# A nanobody against a dehydrogenase-like helix and strand

A tyrosine stands out from an alanine-rich helix on the target, a bacterial short chain dehydrogenase-like proteobacteria domain-containing protein. The binder is a nanobody (VHH), and numbering runs sequentially along each chain.

Target sequence: MAQAVLRVDSLPASAVEAANTFHTEYLPQAVDLLEGDADNLVIVMPAAFYDHADWRRALARDLARAHTPIRVNVIGSDDPDAVTAALAYCDKARGVTGHYLPLNSLGAGDPLASSG

Starting nanobody: DVQLVESGGGLVQAGGSLRLSCAASGFTISKYFMYWGRQAPGKGREWVSGIQLDDDDTAYASSVKGRFTISRDNAKNTLYLQMNNLKPEDTALYYCARLDLDDDGYINFYWGQGTQVTVSS

Predicted structure:
Amino acid sequence: MAQAVLRVDSLPASAVEAANTFHTEYLPQAVDLLEGDADNLVIVMPAAFYDHADWRRALARDLARAHTPIRVNVIGSDDPDAVTAALAYCDKARGVTGHYLPLNSLGAGDPLASSG
Amino acid sequence: DVQLVESGGGLVQAGGSLRLSCAASGFTISKYFMYWGRQAPGKGREWVSGIQLDDDDTAYASSVKGRFTISRDNAKNTLYLQMNNLKPEDTALYYCARLDLDDDGYINFYWGQGTQVTVSS
């Protein structure tokens, strides 16, 4: 019933080093959460350039495949309000698993649109 | 064009009730995860409540659970937030939003301009 959330505070800018840091320092925590009572896990990472997409997507796919039927997704964003909405979406989004989900703000009325 | 237009805000005394509406155009409201957020002056946005596209399953922030009810009327393409037992800390600009997952794997957000709710003590 419950969603588990693992928040990653920071990662190196290099994609290879970031992947190594995640697997060394955070993966044991992700596995501990997956061995508990959660029905889905979301790993929240800082926003990153496109060169991180492959390792983040592979991570989500590999964890989801290894821990079926628990759904596993990775969110990439520095916007805490967008992350909160995405977590609520993922909590009950049957069929959404194994994804790396960068967040994109598109909207006529975006309260944060003045930043662009 | 995707548009979301909120209404129903206003000034109300603590303990009172309001019902907010969000009229959607350019898309079918039942096909998307919809939510309400709010922003108090000088503070960040706070997610308030959401309703899922599959089975209309609902979720609430702990600060409003038991007092607020999200719903939608698919015939009117309108999202609602019933707010009961209002408190001064509920004072904020309330906005509705659409969230969708696109074919490229991005989560996209669309927000309305909001409607002001002011709760006096």

That tyrosine is target Tyr89. The nanobody's CDR loops and framework cover its helix, while CDR3 also pairs with a target strand at Pro102 and Asn104. All structures and changes in binding here are computed, not measured. Each candidate is built from and compared with the incumbent, the best design so far.

## CDR3 along the helix and strand

What does L99I do in CDR3? The candidate is predicted to bind far worse and is dropped. Binder Leu99 rests against target Ala85 and Tyr89, but with isoleucine the nanobody cannot be placed reliably. Branching closer to the backbone may suit this helix face poorly.

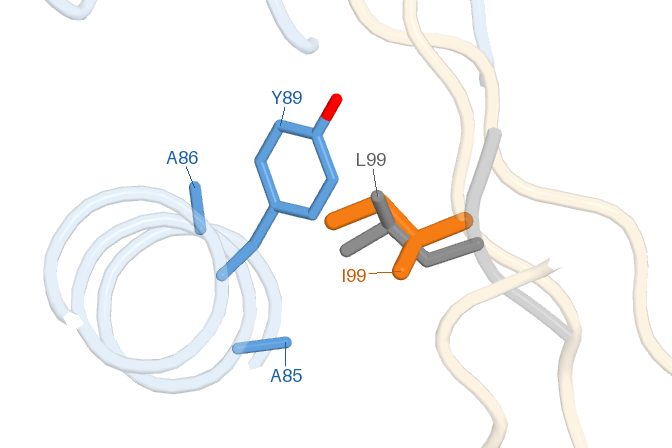
L99I, with the old side chain gray, the new one orange and target Ala85, Ala86 and Tyr89 blue. In every panel, a dashed line is a polar contact in that particular model; the discussion ignores those that don't recur across predictions.

How does G105N, further along CDR3, fare? It is predicted to bind better and becomes the incumbent. Glycine only grazes target Tyr100, Leu101 and Pro102. Asparagine extends that light contact to target His99, while binder Trp111 leaves target Ser105. These small differences do not clearly explain the gain, though replacing glycine may steady the loop.

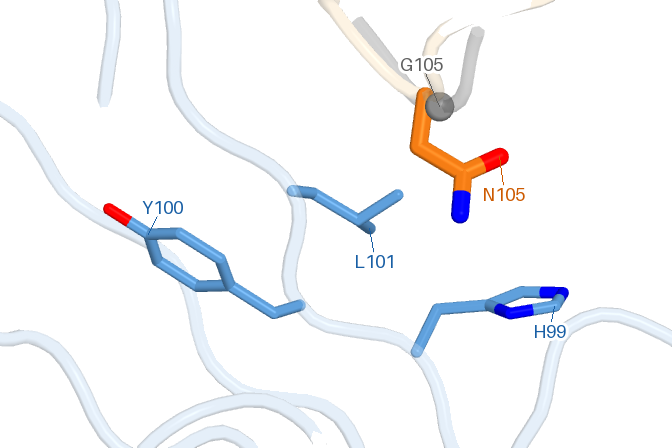
G105N beside target His99, Tyr100 and Leu101.

What follows when F109Y adds a hydroxyl to a CDR3 ring? A much weaker binder is expected, so the incumbent stays. Binder Phe109 lies against target Ala82, Ala85 and Leu103, and the tyrosine version yields no dependable model of the complex. The hydroxyl may be hard to accommodate in this particular nanobody.

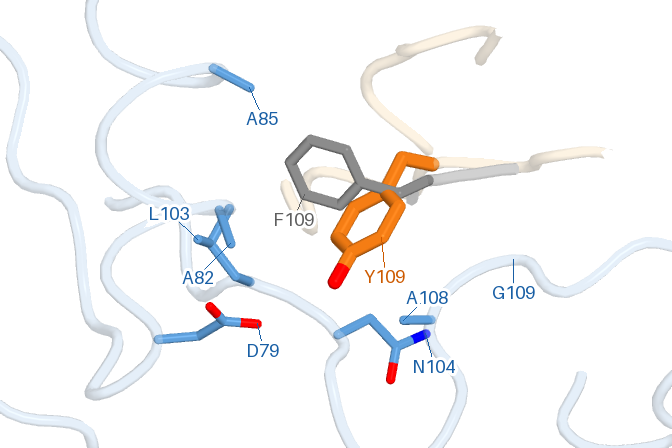
F109Y among target residues including Asp79, Ala82, Ala85 and Leu103.

## CDR2 at the end of the helix

What happens with Q52F and L53D in CDR2? The pair is predicted to bind worse and is set aside. Binder Gln52 hydrogen-bonds to the backbone of target Tyr89 and leans on Lys92. Phenylalanine touches target Ala88 and Lys92 but cannot make that bond, and position 53 has no steady contact either way. The nanobody shifts, gaining contacts at target Asn104 and Leu106. The lost bond may matter, but neither substitution is tested alone.

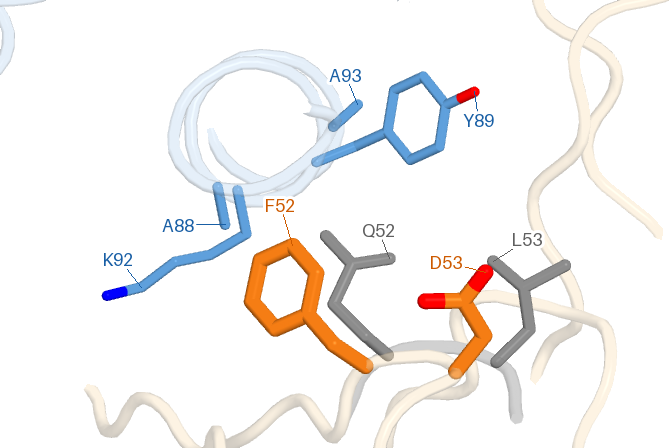
Q52F and L53D, with target Ala88, Tyr89, Lys92 and Ala93.

And Q52I, combined with N108Y in CDR3? This candidate is expected to be a far weaker binder and is dropped. Both substitutions remove hydrogen-bonding amides: binder Gln52 bonds to target Tyr89, and binder Asn108 to target Asn104. Either loss could contribute, but the new arrangement is too uncertain to interpret.

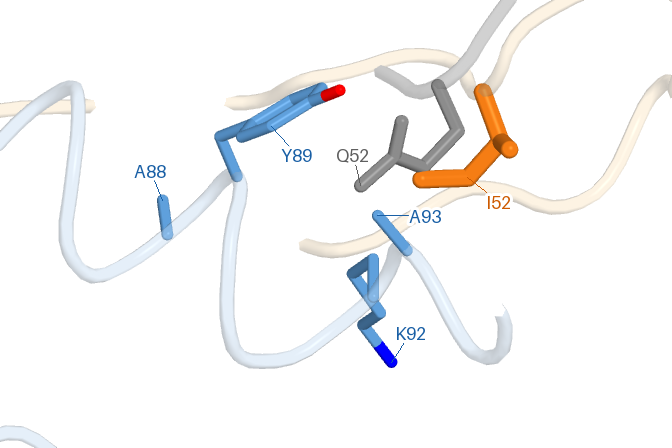
Q52I near target Ala88, Tyr89, Lys92 and Ala93.

## The alanine-rich helix face

How do L99F and F109I behave together in CDR3? They are predicted to bind better, and both carry forward. In the incumbent, binder Leu99 contacts target Tyr89, whereas Phe99 covers Ala85 and Ala86 too. Binder Ile109 keeps target Ala82 but gives up Ala85 and Leu103. Elsewhere, binder Leu101 reaches target Tyr89, and binder Arg45 loses a backbone hydrogen bond to target Asp81. Small alanines plausibly leave room for a ring from either position.

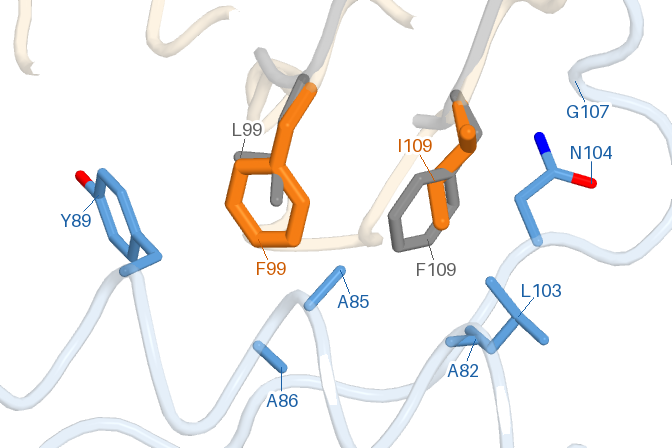
L99F and F109I, with target residues including Ala82, Ala85, Ala86 and Tyr89.

What does I109Y do in this setting? Binding is predicted to be far worse, so isoleucine stays. Tyrosine retains the contact with target Ala82 and adds a hydrogen bond to Asp79, so the contacts alone do not explain the loss. Rings at both binder positions 99 and 109 may crowd the helix face.

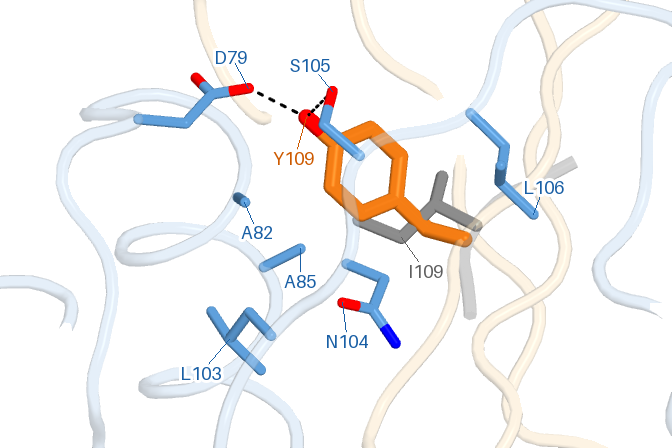
I109Y with nearby target residues, including Asp79, Ala82 and Leu103.

What about returning to two starting residues with N105G and I109F? The result is expected to be a much weaker binder and is not kept. Binder Asn105 now rests on target Leu101, which glycine only brushes. Binder Phe109 adds target Ala85 to its Ala82 contact just as binder Phe99 loses Ala85, and binder Leu101 leaves target Tyr89 and Leu101. This suggests competing rings, although the glycine may share the blame.

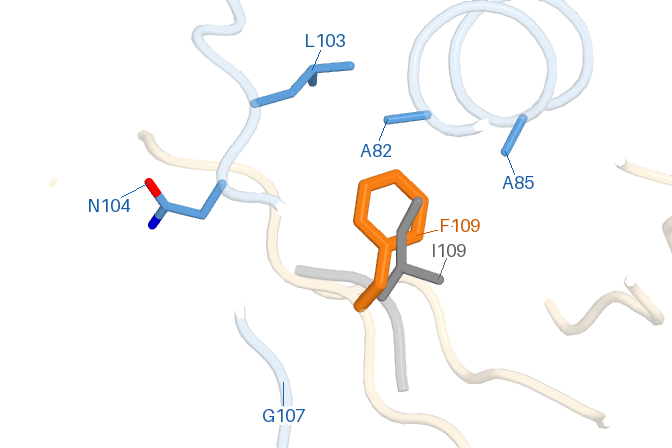
I109F beside target Ala82, Ala85, Leu103, Asn104 and Gly107.

## The edge of the interface

What comes of lengthening two acidic side chains, with D55E in CDR2 and D100E in CDR3? The candidate is predicted to bind better and takes over as incumbent. Binder Asp55 forms a salt bridge with target Arg94 that Glu55 lacks, and neither residue at position 100 holds a steady contact. The gains appear in the framework: binder Gln39 meets target Leu112, binder Leu93 meets target Pro111, and binder Arg45 forms a salt bridge with target Asp110. The effect seems indirect and cannot be assigned to either substitution.

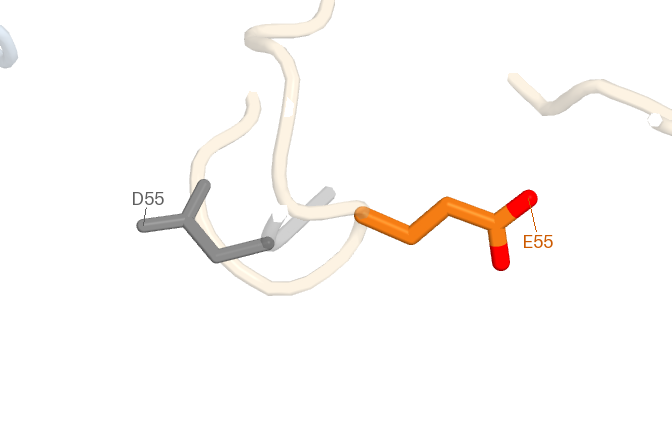
D55E, with the old binder laid onto the new pose and no target residue close enough to draw.

## The strand pairing

How does CDR3 respond to I107T and N108Q? It gives a candidate predicted to bind far worse, which is dropped. Binder Ile107 pairs its backbone with target Pro102 and Asn104 and sets its side chain against Leu101 and Leu103. Threonine keeps the pairing but loses target Leu101, as does binder Asn105. The longer Gln108 lacks the hydrogen bond from binder Asn108 to target Asn104. New salt bridges to target Arg94 apparently do not compensate.

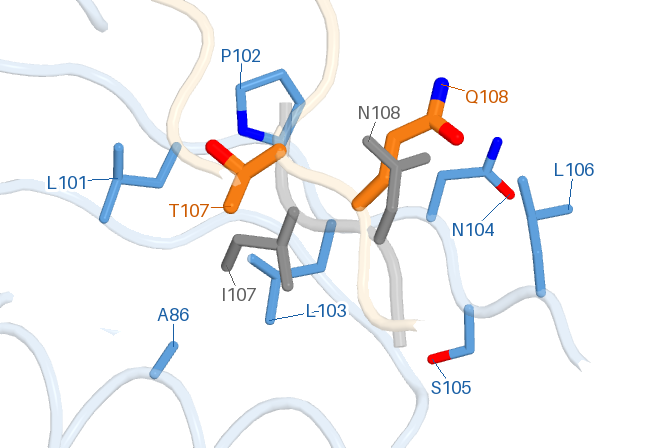
I107T and N108Q along target Leu101 to Leu106, with Ala86 also drawn.

What do Y106L and N108H do in the same stretch? A far weaker binder is expected, and the incumbent holds. Local contacts offer little explanation: leucine keeps the tyrosine's contacts with target Pro102 and Asn104 and adds Leu103, while histidine still hydrogen-bonds to Asn104. However, the recently gained framework contacts with target Asp110, Pro111 and Leu112 disappear, perhaps reflecting a change in how the nanobody sits.

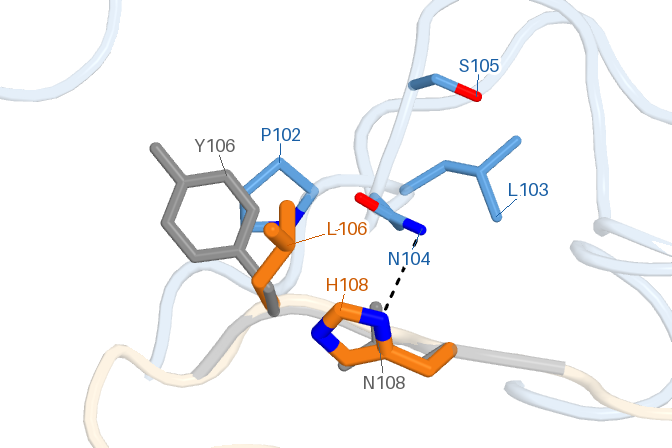
Y106L and N108H beside target Pro102, Leu103, Asn104 and Ser105.

Suppose I107T is paired with Y110N, also in CDR3? This version is predicted to bind much worse and is discarded. Smaller polar residues replace binder Ile107, which covers the strand's leucines, and binder Tyr110, which lies against target Gly107. No trustworthy placement emerges, so lost nonpolar contact is only a possible cause.

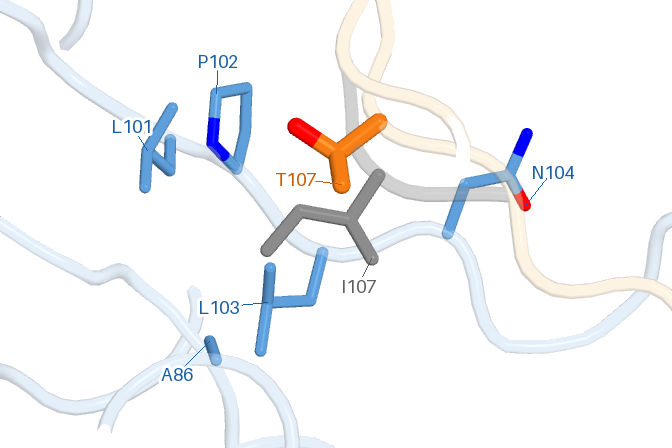
I107T with target Ala86 and Leu101 to Asn104.

And if I107T comes with Y106E? The candidate is expected to be a weaker binder, so neither is kept. Here threonine preserves the backbone pairing and both leucine contacts, but glutamate only skims target Pro102 and Asn104, where the tyrosine ring rests. The nanobody shifts, gaining hydrogen bonds but losing its salt bridge to target Asp110 and contacts at Thr84 and Leu112. A charged side chain probably suits proline less well than a ring does, though that effect is not isolated.

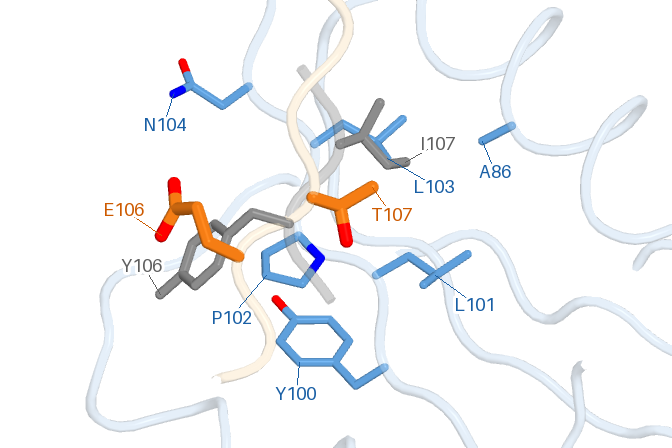
Y106E and I107T with target Ala86 and Tyr100 to Asn104.

## Between helix and strand

How does I109Y fare with binder Glu55 and Glu100 present? It is predicted to bind far worse, leaving the incumbent unchanged. Isoleucine touches target Ala82 and bonds through its backbone to Gly107. Tyrosine keeps Ala82, hydrogen-bonds to Asp79 and engages target Leu103 through Leu106. Yet binder Leu101 loses target Tyr89 and Leu101, and binder Asn105 loses its hydrogen bond to target His99. Fitting this ring alongside binder Phe99 may displace the rest of CDR3.

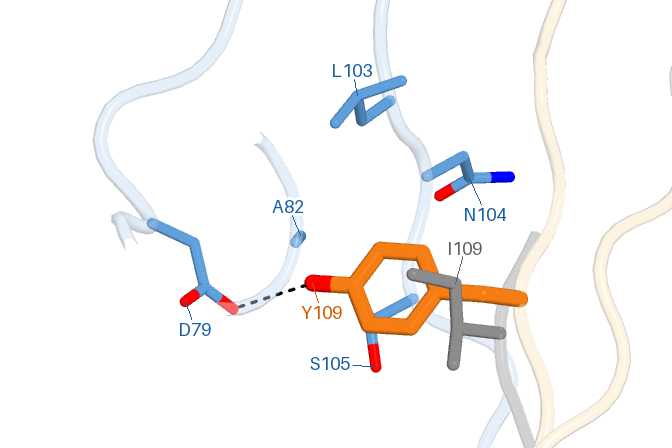
I109Y among target Asp79, Ala82, Leu103, Asn104 and Ser105.

What is the effect of L101W and Y110S in CDR3? The pair is expected to make a much weaker binder and is dropped. Binder Leu101 spans target Tyr89 and Leu101, whereas tryptophan trades Tyr89 for Val96 and His99, and binder Asn105 loses its hold on the strand. Serine gives up the tyrosine's contact with target Gly107 and only grazes Leu106. Either added bulk or lost surface could be responsible.

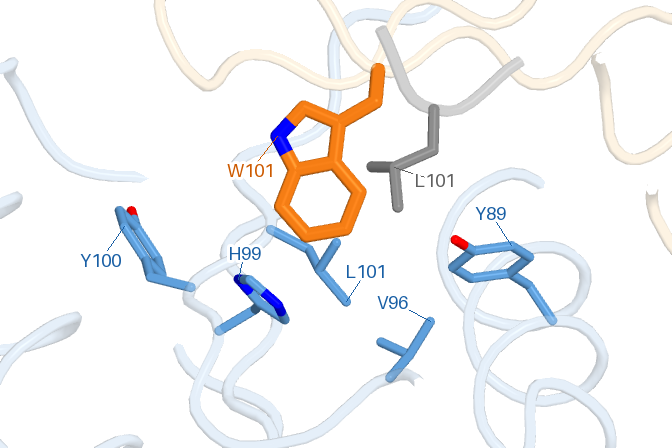
L101W near target Tyr89, Val96, His99, Tyr100 and Leu101.

What happens when F99L accompanies I109Y? This candidate is predicted to bind better and becomes the incumbent. Binder Leu99 keeps target Ala85 and Tyr89 but releases Ala86. Binder Tyr109 loses isoleucine's backbone bond to target Gly107, but lies against Ala82 and Ser105 and hydrogen-bonds to the Ala82 backbone. Binder Leu101 also gains target Val96.

Comparison with I109Y alone suggests that leucine makes room for tyrosine. Room cannot be the whole explanation, because the earlier F109Y candidate has the same Leu99 and Tyr109 yet is predicted to bind far worse than its parent. Only D55E and D100E separate that candidate from this one, so one or both appear to matter.

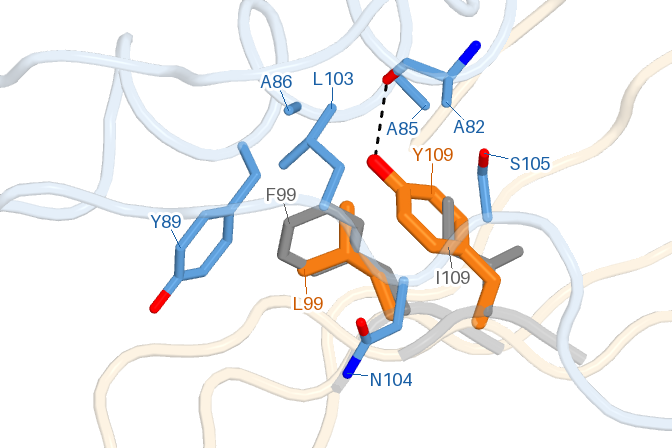
F99L and I109Y, with target residues including Ala82, Ala85, Tyr89 and Ser105.

## The whole interface

This last candidate is the best overall. It differs from the start by D55E, D100E, G105N and F109Y, and is predicted to bind far better.

Final nanobody: DVQLVESGGGLVQAGGSLRLSCAASGFTISKYFMYWGRQAPGKGREWVSGIQLDEDDTAYASSVKGRFTISRDNAKNTLYLQMNNLKPEDTALYYCARLELDDDNYINYYWGQGTQVTVSS

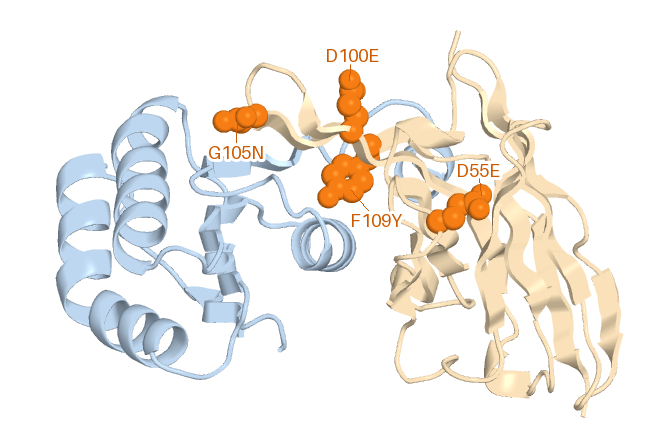
The final complex, with the target pale blue, the binder pale orange and side chains that differ from the start as orange spheres.

On the target helix, the predictions favor nonpolar cover for the alanines and Tyr89, supplied by binder Leu99 and Leu101 alongside the unvaried Phe33, Tyr35 and Trp47. They favor one ring between binder positions 99 and 109, with Tyr109 succeeding only in the company of Leu99 and the two glutamates. Polar contacts border this patch: binder Gln52 bonds to the helix backbone, and binder Arg45, also unvaried, pairs with target aspartates.

Along the strand, the favored binders combine backbone pairing with asparagines at 105 and 108, a tyrosine at 106 over target Pro102, and a nonpolar isoleucine at 107 against the target leucines. They also retain Tyr110. Several of these preferences rest on paired substitutions and remain tentative. The predictions argue against isoleucine at 99, rings at both 99 and 109, and combinations that put a nonpolar residue at 52, tryptophan at 101 or threonine at 107, or that replace Asn108.